The target is a glycoside hydrolase family 104 protein from Synechococcaceae, possibly one domain of a longer chain. Glycoside hydrolases are enzymes that cleave the bonds linking sugars. The binder is a minibinder of 74 residues. Every structure here is modelled, and every change in binding is read from a structure prediction model's interface score for the variant; nothing is measured.

Target sequence: MSSAAANSTATYAITPQRRALLNTIRYAEGTWKQGPAGYRTLYGGGRFESLERHPEIVVVKRYTSAAAGAYQFLPTTWSEAASKLQLASFDPDNQDQAALYLVDRRGMLEHIDDQGLTREAMAVLAREWASFPTLAGRSAYGQPVKQADELQRFYSSNLKALADQA

Starting binder sequence: MDEESLLRLRRNYLEAVRRAKREARAAGGPDAEEKRFRADNAVGAILDFVRKQFGDRPELREPAERALEEVARQ

Co-folded model of the target and the binder:
Amino acid sequence: MSSAAANSTATYAITPQRRALLNTIRYAEGTWKQGPAGYRTLYGGGRFESLERHPEIVVVKRYTSAAAGAYQFLPTTWSEAASKLQLASFDPDNQDQAALYLVDRRGMLEHIDDQGLTREAMAVLAREWASFPTLAGRSAYGQPVKQADELQRFYSSNLKALADQA
Amino acid sequence: MDEESLLRLRRNYLEAVRRAKREARAAGGPDAEEKRFRADNAVGAILDFVRKQFGDRPELREPAERALEEVARQ
């Protein structure tokens, strides 16, 4: 049924903890300040227009990548999440679900629900998002990272603001 | 990912590095050397993608490797 297909994309509840996590991933990946436009951001900072599907636009800078969207999904990573969650488009709600799927497949979703964005969680998630620090404080893939304490302060401040609005 | 999607990605990567090489050849002034460096690095990145995604499929891998060798000489 058409209405059931539209709702099947909501596998994960968006709690304040998970919204703060998502916002922190966007902050780390450089898509937070753009607000809603961050969902239309290419690797390298450019824009794409359609949310019908992952744009699959390859950008050559110092690195070469086809990452796109608020969570900078590679096409192959997006394809897996969309298949598992039955996501029909690249719209913002589906991007949020896919990001939570990637956290969940790394075994950190319940951990973060219970304990927040710990240094250990960031180190595990560094395999999904290169902008997160490892336990040594460096990038897992040789790309720029933000400091762990900066990300934890952002997470905590964001979570407090979201909880106060609830 | 299905094979058709991987072949589309391969095509998109090859087109991107060809464009980067054209821009590097056309560039003058202070940007030219940086653009050549980026284009050369892009060849390596795409070779890694091709080997990762098409490893034991030489009928899919080898045409891309040959195209990358040609691009690398530009």

The site on the target combines a loop running from Pro55 to Ala66 with a helical patch at Pro75, Thr76 and Ser79. It offers a negative charge at Glu56, small hydrophobic side chains at Val58 and Val60, and positive charges at Lys61 and Arg62. In the starting design, binder helix 1 lies along much of this surface: Arg8 pairs with Glu56, Leu9 sits against Glu56 and Pro75, Asn12 hydrogen-bonds to the Glu56 backbone, and Tyr13, Ala16 and Ala20 cover the valines. Met1 reaches the helical patch, while Phe37, Arg38 and Ala42 on helix 2 face the far end of the loop. This design is the first reference.

Trial 1: Glu69 to Arg

Glu69 lies on binder helix 3 and has no steady contact with the target. The Glu69 to Arg variant's predicted binding parallels that of the reference, which is retained. Arg69 makes no steady contact either, so even a reversal of charge here probably lies too far from the site to matter.

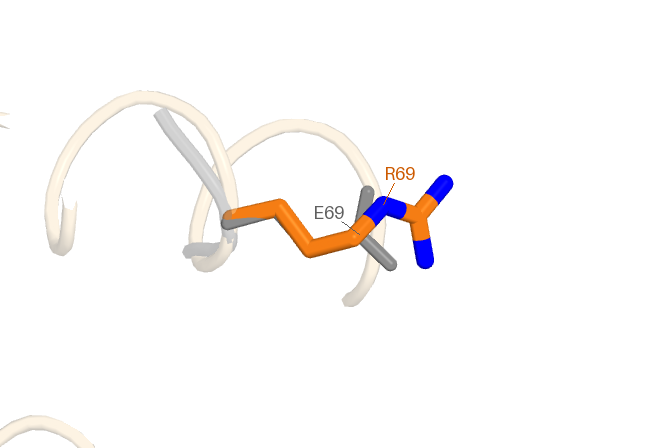
Close-up of Glu69 to Arg, with the old side chain in gray and the new one in orange; no target residue, which would be blue, is near enough to be drawn. Each close-up shows one of several predicted models, with close polar atoms joined by dashes; a bond that most other predictions lack is treated as absent in the text.

Trial 2: Lys35 to Leu

Lys35, on helix 2 of the binder, has no steady contact with the target. Predicted binding after Lys35 to Leu improves, and the variant becomes the reference. Leu35 gains no steady contact, so the interface does not explain the result.

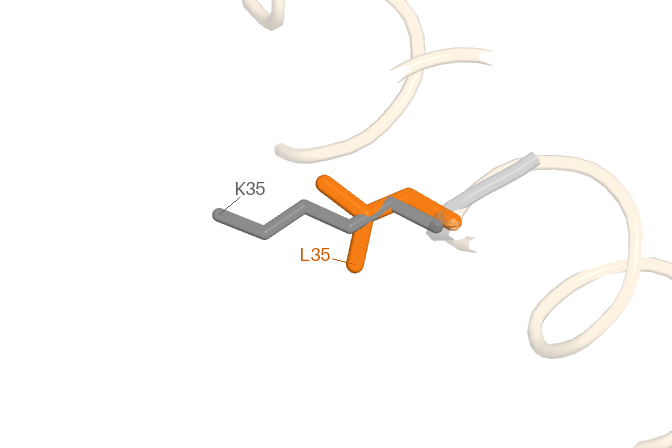
Close-up of Lys35 to Leu, with no target residue near enough to be drawn.

Trial 3: Arg38 to Met

Arg38, on binder helix 2, rests against target Lys61 while its positive charge sits close to those of Lys61 and Arg62. If Arg38 to Met is applied, binding is predicted to stay flat, and the reference is unchanged. Met38 still covers Lys61, although the neighbouring Phe37 loses its contact with Arg62. Relief from like charge may offset what is lost.

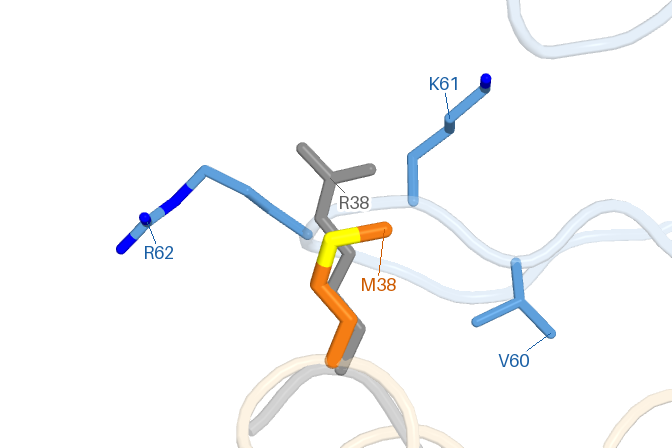
Close-up of Arg38 to Met beside target Val60, Lys61 and Arg62.

Trial 4: Leu9 to Tyr and Phe37 to Leu

Leu9 of the binder sits against target Glu56 and Pro75, and Phe37 against Arg62. Incorporating both replacements is predicted to reduce affinity greatly, so neither is kept. Tyr9 adds contact with Thr76 and a hydrogen bond to the Pro75 backbone, but Leu37 touches nothing steadily and Met1 loses Pro75 and Ser79. The bulkier Tyr9 may crowd Met1; the shares of the two replacements cannot be separated.

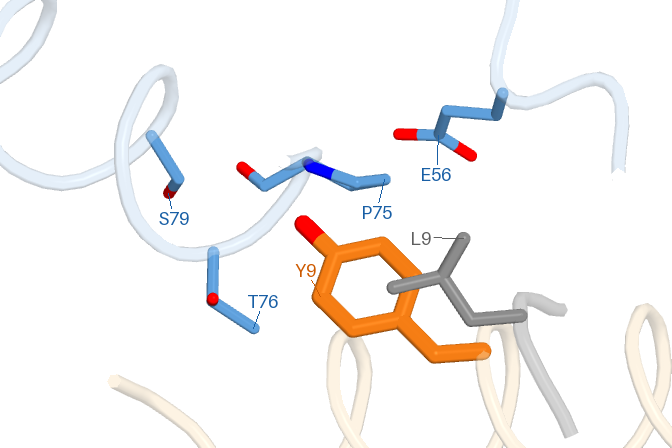
Close-up of Leu9 to Tyr near target Glu56, Pro75, Thr76 and Ser79.

Trial 5: Phe37 to Arg and Gln53 to Tyr

Phe37 again starts against target Arg62, while Gln53, also on binder helix 2, only grazes Thr76. The double variant's predicted binding outperforms that of the reference, and both replacements are carried forward. Tyr53 now lies firmly against Thr76, whereas Arg37 has no steady contact and binder Glu34 loses its salt bridge to Arg62. The larger aromatic ring at 53 is a plausible source of the gain, though the pair is not tested separately.

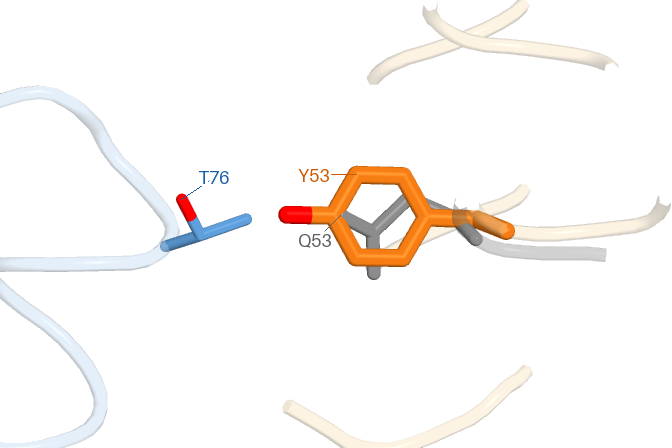
Close-up of Gln53 to Tyr beside target Thr76.

Trial 6: Leu9 to Phe

Leu9, on binder helix 1, is tested alone, starting from its contacts with target Glu56 and Pro75. Predicted binding after Leu9 to Phe deteriorates, and Leu9 stays. Phe9 keeps both contacts and adds Thr76, so contact alone does not account for the loss; the ring may simply be too large for the space.

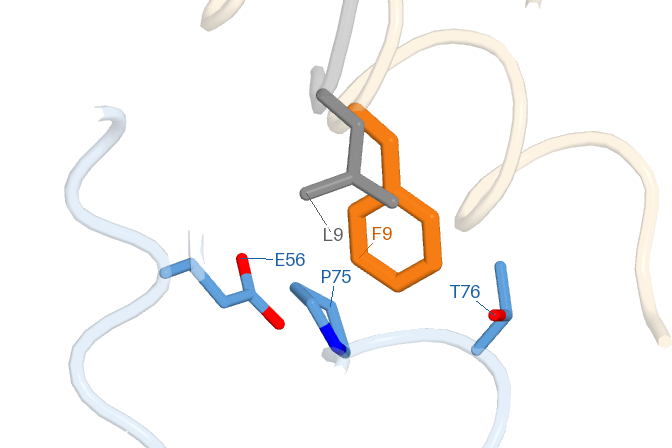
Close-up of Leu9 to Phe near target Glu56, Pro75 and Thr76.

Trial 7: Asn12 to Lys, Asp31 to Glu and Ile46 to Gly

Asn12, on binder helix 1, hydrogen-bonds to the backbone of target Glu56; Asp31 and Ile46, on helix 2, have no steady contacts. If all three replacements are applied, binding is predicted to go up, and the triple variant becomes the reference. Lys12 keeps the hydrogen bond and adds a salt bridge to Glu56, a natural match of opposite charges. Tyr53 also gains a hydrogen bond to Thr76, while Tyr13 loses Thr64. Glu31 and Gly46 remain without steady contacts, but their influence is not ruled out.

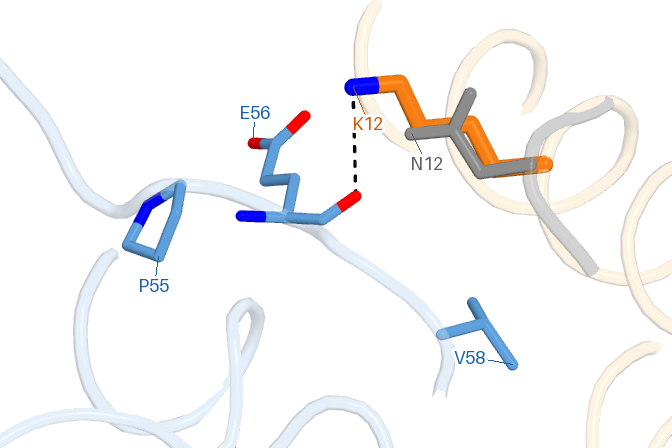
Close-up of Asn12 to Lys beside target Pro55, Glu56 and Val58.

Trial 8: Lys12 to Glu and Tyr53 to Phe

Lys12 of the binder holds target Glu56 by salt bridge and hydrogen bond, and Tyr53 both covers Thr76 and hydrogen-bonds to it. Incorporating the two replacements is expected to reduce affinity, and the reference stands. Glu12 shifts to Val58, and Phe53 keeps its packing without the hydrogen bond. A negative charge cannot pair with Glu56, and Phe lacks the hydroxyl of Tyr; either change may contribute.

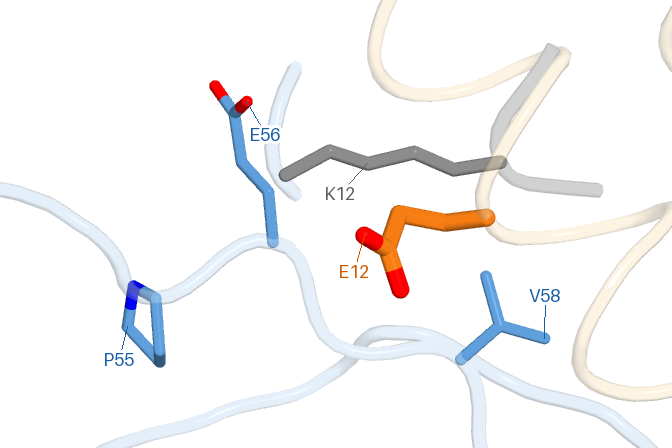
Close-up of Lys12 to Glu near target Pro55, Glu56 and Val58.

Trial 9: Lys12 to Arg, Tyr13 to Met and Arg38 to Gln

Here Lys12 starts paired with target Glu56, Tyr13 covers Val58, and Arg38 lies along Lys61. The triple variant's predicted binding underperforms that of the reference by a wide margin, and none of the replacements is kept. The model does not place this variant confidently, so its contacts cannot be read. Arg12 keeps the positive charge, which suggests that charge at 12 is not sufficient in this combination.

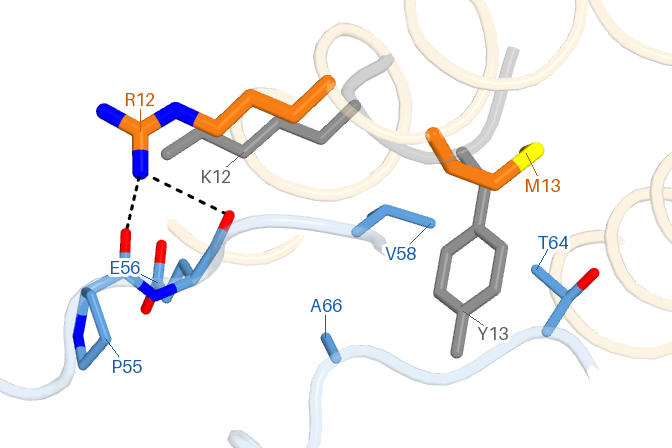
Close-up of Lys12 to Arg and Tyr13 to Met, with target Pro55, Glu56, Val58, Thr64 and Ala66.

Trial 10: Tyr13 to Phe and Tyr53 to Thr

Tyr13 of the binder covers target Val58, and Tyr53 packs against and hydrogen-bonds to Thr76. Predicted binding after the two replacements deteriorates, leaving the reference in place. Phe13 retains Val58 and adds Thr64, but Thr53 has no steady contact. The small Thr probably cannot replace the reach of Tyr, although a cost from Phe13 is not excluded.

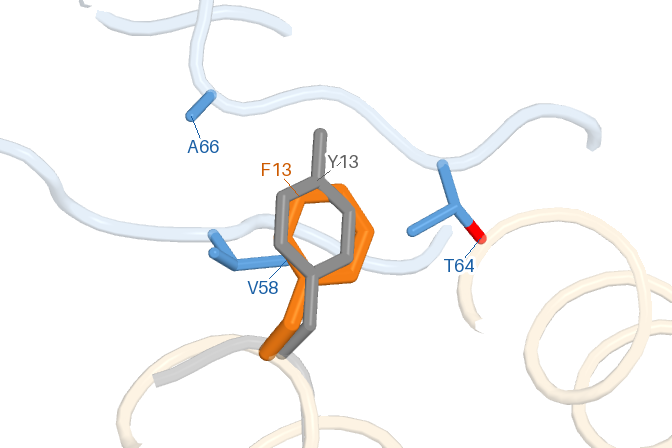
Close-up of Tyr13 to Phe near target Val58, Thr64 and Ala66.

Trial 11: Ala20 to Met and Asn41 to His

Ala20, on binder helix 1, sits on target Val60; Asn41, on helix 2, lightly brushes Arg62 and Thr64. If both replacements are applied, binding is predicted to go down sharply, and they are dropped. Met20 still meets Val60, and His41 gains contacts with Tyr63 and Thr64, including hydrogen bonds to Thr64. Lys12, however, loses its salt bridge and hydrogen bond to Glu56. The added bulk may shift the binder at the expense of that pairing.

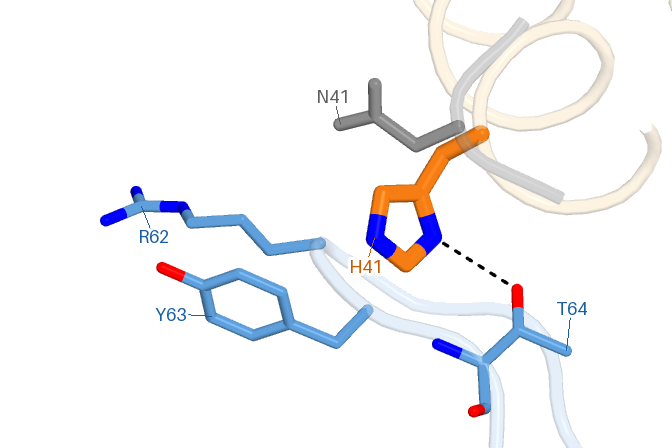
Close-up of Asn41 to His beside target Arg62, Tyr63 and Thr64.

Trial 12: Tyr13 to His and Ala45 to Arg

Tyr13 of the binder covers target Val58, and Ala45, on helix 2, sits against Thr64. Incorporating both replacements is predicted to reduce affinity greatly, and the reference remains. No reliable placement emerges, so the new contacts are unknown. A large, charged Arg in place of a small Ala may fit poorly, but His13 could be equally responsible.

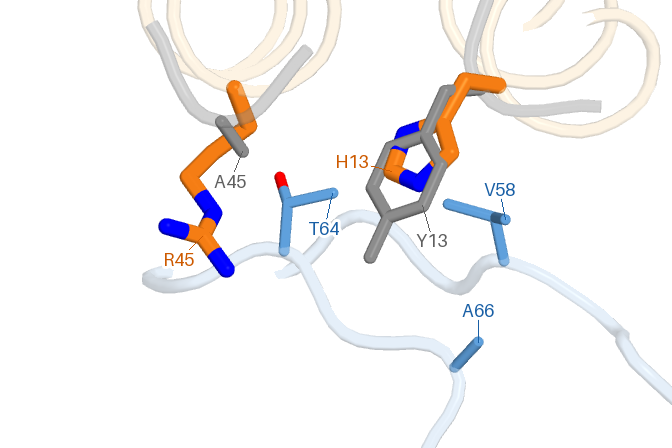
Close-up of Tyr13 to His and Ala45 to Arg, with target Val58, Thr64 and Ala66.

Trial 13: Leu9 to Lys, Ala20 to Met and Ala42 to Ser

Leu9 of the binder touches target Glu56 and Pro75, while Ala20 and Ala42 both sit on Val60. The triple variant's predicted binding falls far below that of the reference, which is retained. Its pose is too uncertain to interpret, and the three effects cannot be separated. One plausible cost is the loss of hydrophobic Leu9 beside Pro75.

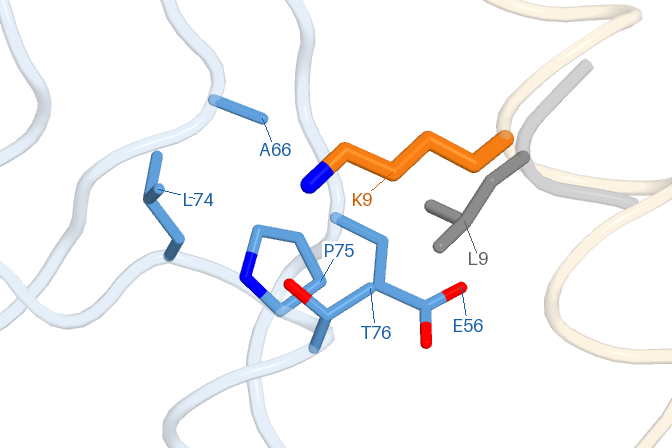
Close-up of Leu9 to Lys, laid onto the earlier design's pose, with target Glu56, Ala66, Leu74, Pro75 and Thr76.

Trial 14: Ala16 to Pro and Ala42 to Glu

Ala16, on binder helix 1, covers target Val58, and Ala42, on helix 2, covers Val60. Predicted binding after these replacements deteriorates severely, and neither is kept. Again the model gives no dependable pose. Proline commonly disrupts helices, and Glu brings charge to a hydrophobic contact; either could be harmful.

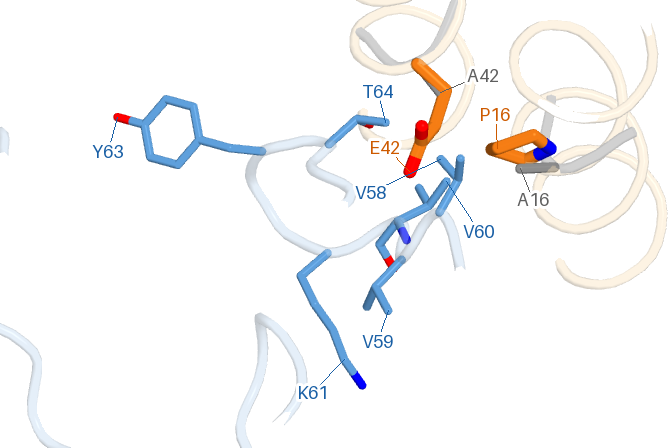
Close-up of Ala42 to Glu and Ala16 to Pro, laid onto the earlier design's pose, near target Val58, Val60 and Thr64.

Trial 15: Tyr13 to Trp, Ala20 to Met and Arg38 to His

The binder's Tyr13 starts on target Val58, Ala20 on Val60, and Arg38 on Lys61. If the three replacements are applied, binding is predicted to go down by a large amount, so the reference stands. Yet Trp13 adds Thr64, Met20 keeps Val60, and His38 adds Arg62; only Ala45 loses its contact, with Thr64. The contacts do not explain the size of the drop, though excess bulk at 13 and 20 is a possible cause.

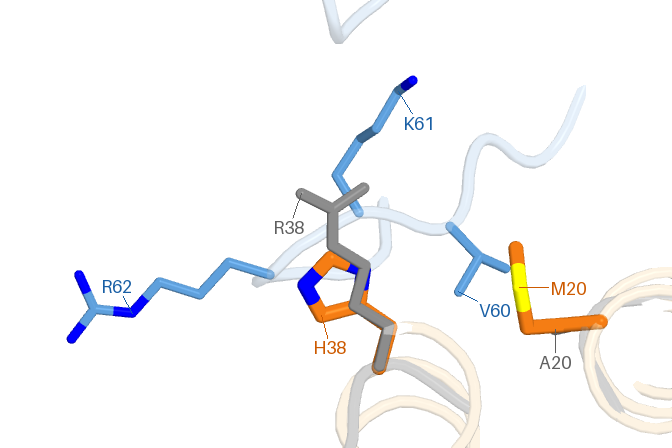
Close-up of Arg38 to His and Ala20 to Met beside target Val60, Lys61 and Arg62.

Trial 16: Arg19 to Met

Arg19, on binder helix 1, makes only marginal contact with target Val58. Incorporating Arg19 to Met is not expected to alter affinity, and the reference is unchanged. Met19 has no steady contact, consistent with a position that contributes little.

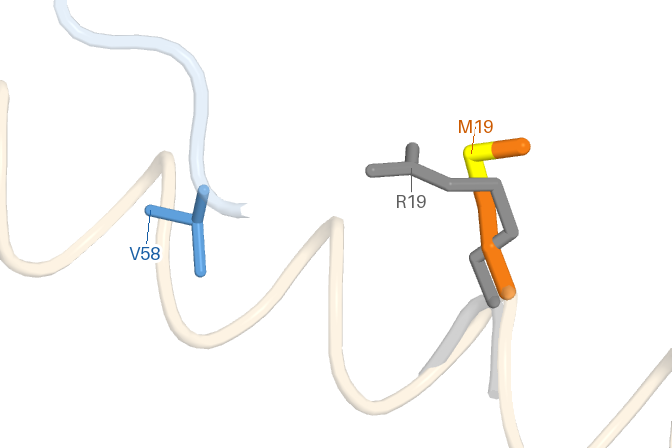
Close-up of Arg19 to Met near target Val58.

Trial 17: Met1 to Glu, Leu6 to Ala and Leu9 to Gln

Met1 of the binder covers target Pro75, Thr76 and Ser79; Leu6 grazes Thr76; Leu9 meets Glu56 and Pro75. The triple variant's predicted binding underperforms that of the reference by a large margin, and the replacements are discarded. Residue 1 now reaches Ser79 only through a backbone hydrogen bond, Gln9 hydrogen-bonds to the Glu56 backbone, and Lys12 loses both its polar links to Glu56. Less hydrophobic cover and the lost salt bridge may both count.

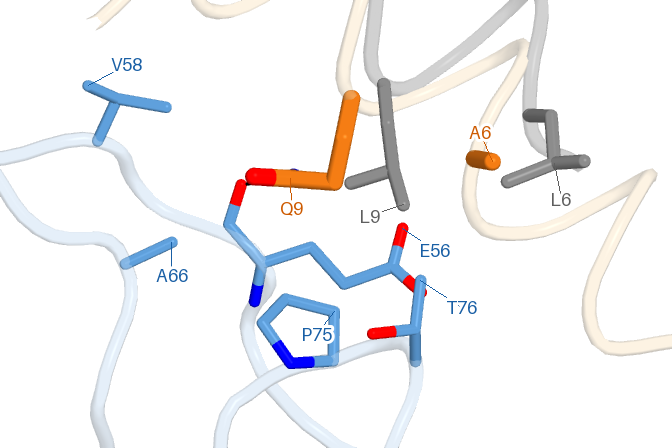
Close-up of Leu9 to Gln and Leu6 to Ala, with target Glu56, Val58, Ala66, Pro75 and Thr76.

The final design

The best design overall is the variant from trial 7, which carries Lys35 to Leu, Phe37 to Arg, Gln53 to Tyr, Asn12 to Lys, Asp31 to Glu and Ile46 to Gly. Its predicted binding is far stronger than that of the starting design, and its modelled interface is confident.

Final binder sequence: MDEESLLRLRRKYLEAVRRAKREARAAGGPEAEELRRRADNAVGAGLDFVRKYFGDRPELREPAERALEEVARQ

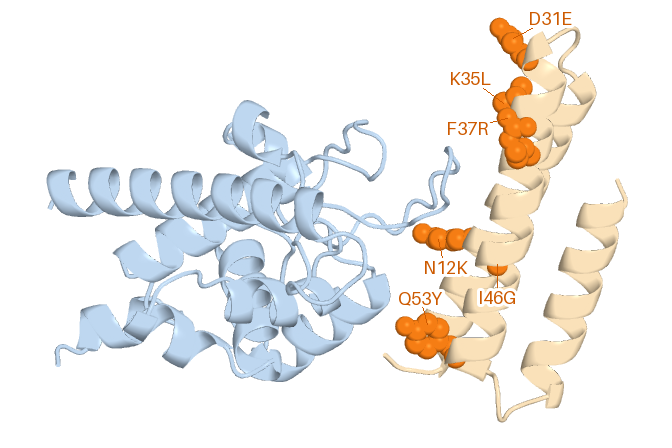
The whole final complex, with the target in pale blue, the binder in pale orange and the side chains that differ from the start as orange spheres.

What this target wants from a binder

The predictions favor a helix that pairs positive charge with target Glu56 while laying small or well-fitted side chains over the valines. Arg8 and Lys12 supply the charge. Lys12 arrives with other replacements, and both Glu and Arg at 12 fare worse in combinations, so Lys is the best supported choice rather than a proven one.

At position 9, Leu is favored beside Pro75: Phe alone is worse, and Tyr, Lys and Gln all appear in much weaker combinations. Tyr13 outlasts Phe, Met, His and Trp, though none is tested alone. Ala16, Ala20, Ala42 and Ala45 lie close to the loop, and every variant that enlarges one of them or adds polarity there is predicted to be far worse, always in company. It seems prudent to keep these positions small and hydrophobic.

Toward Thr76, Tyr53 offers both an aromatic surface and a hydrogen bond, and Met1 adds hydrophobic cover; the evidence for each comes from combined replacements. Position 38 tolerates Met as well as Arg, while 19 and 69 appear permissive. Leu35 helps on its own without touching the target, a reminder that contacts do not explain everything. Above all, extra contacts do not guarantee stronger predicted binding, as Phe9 shows.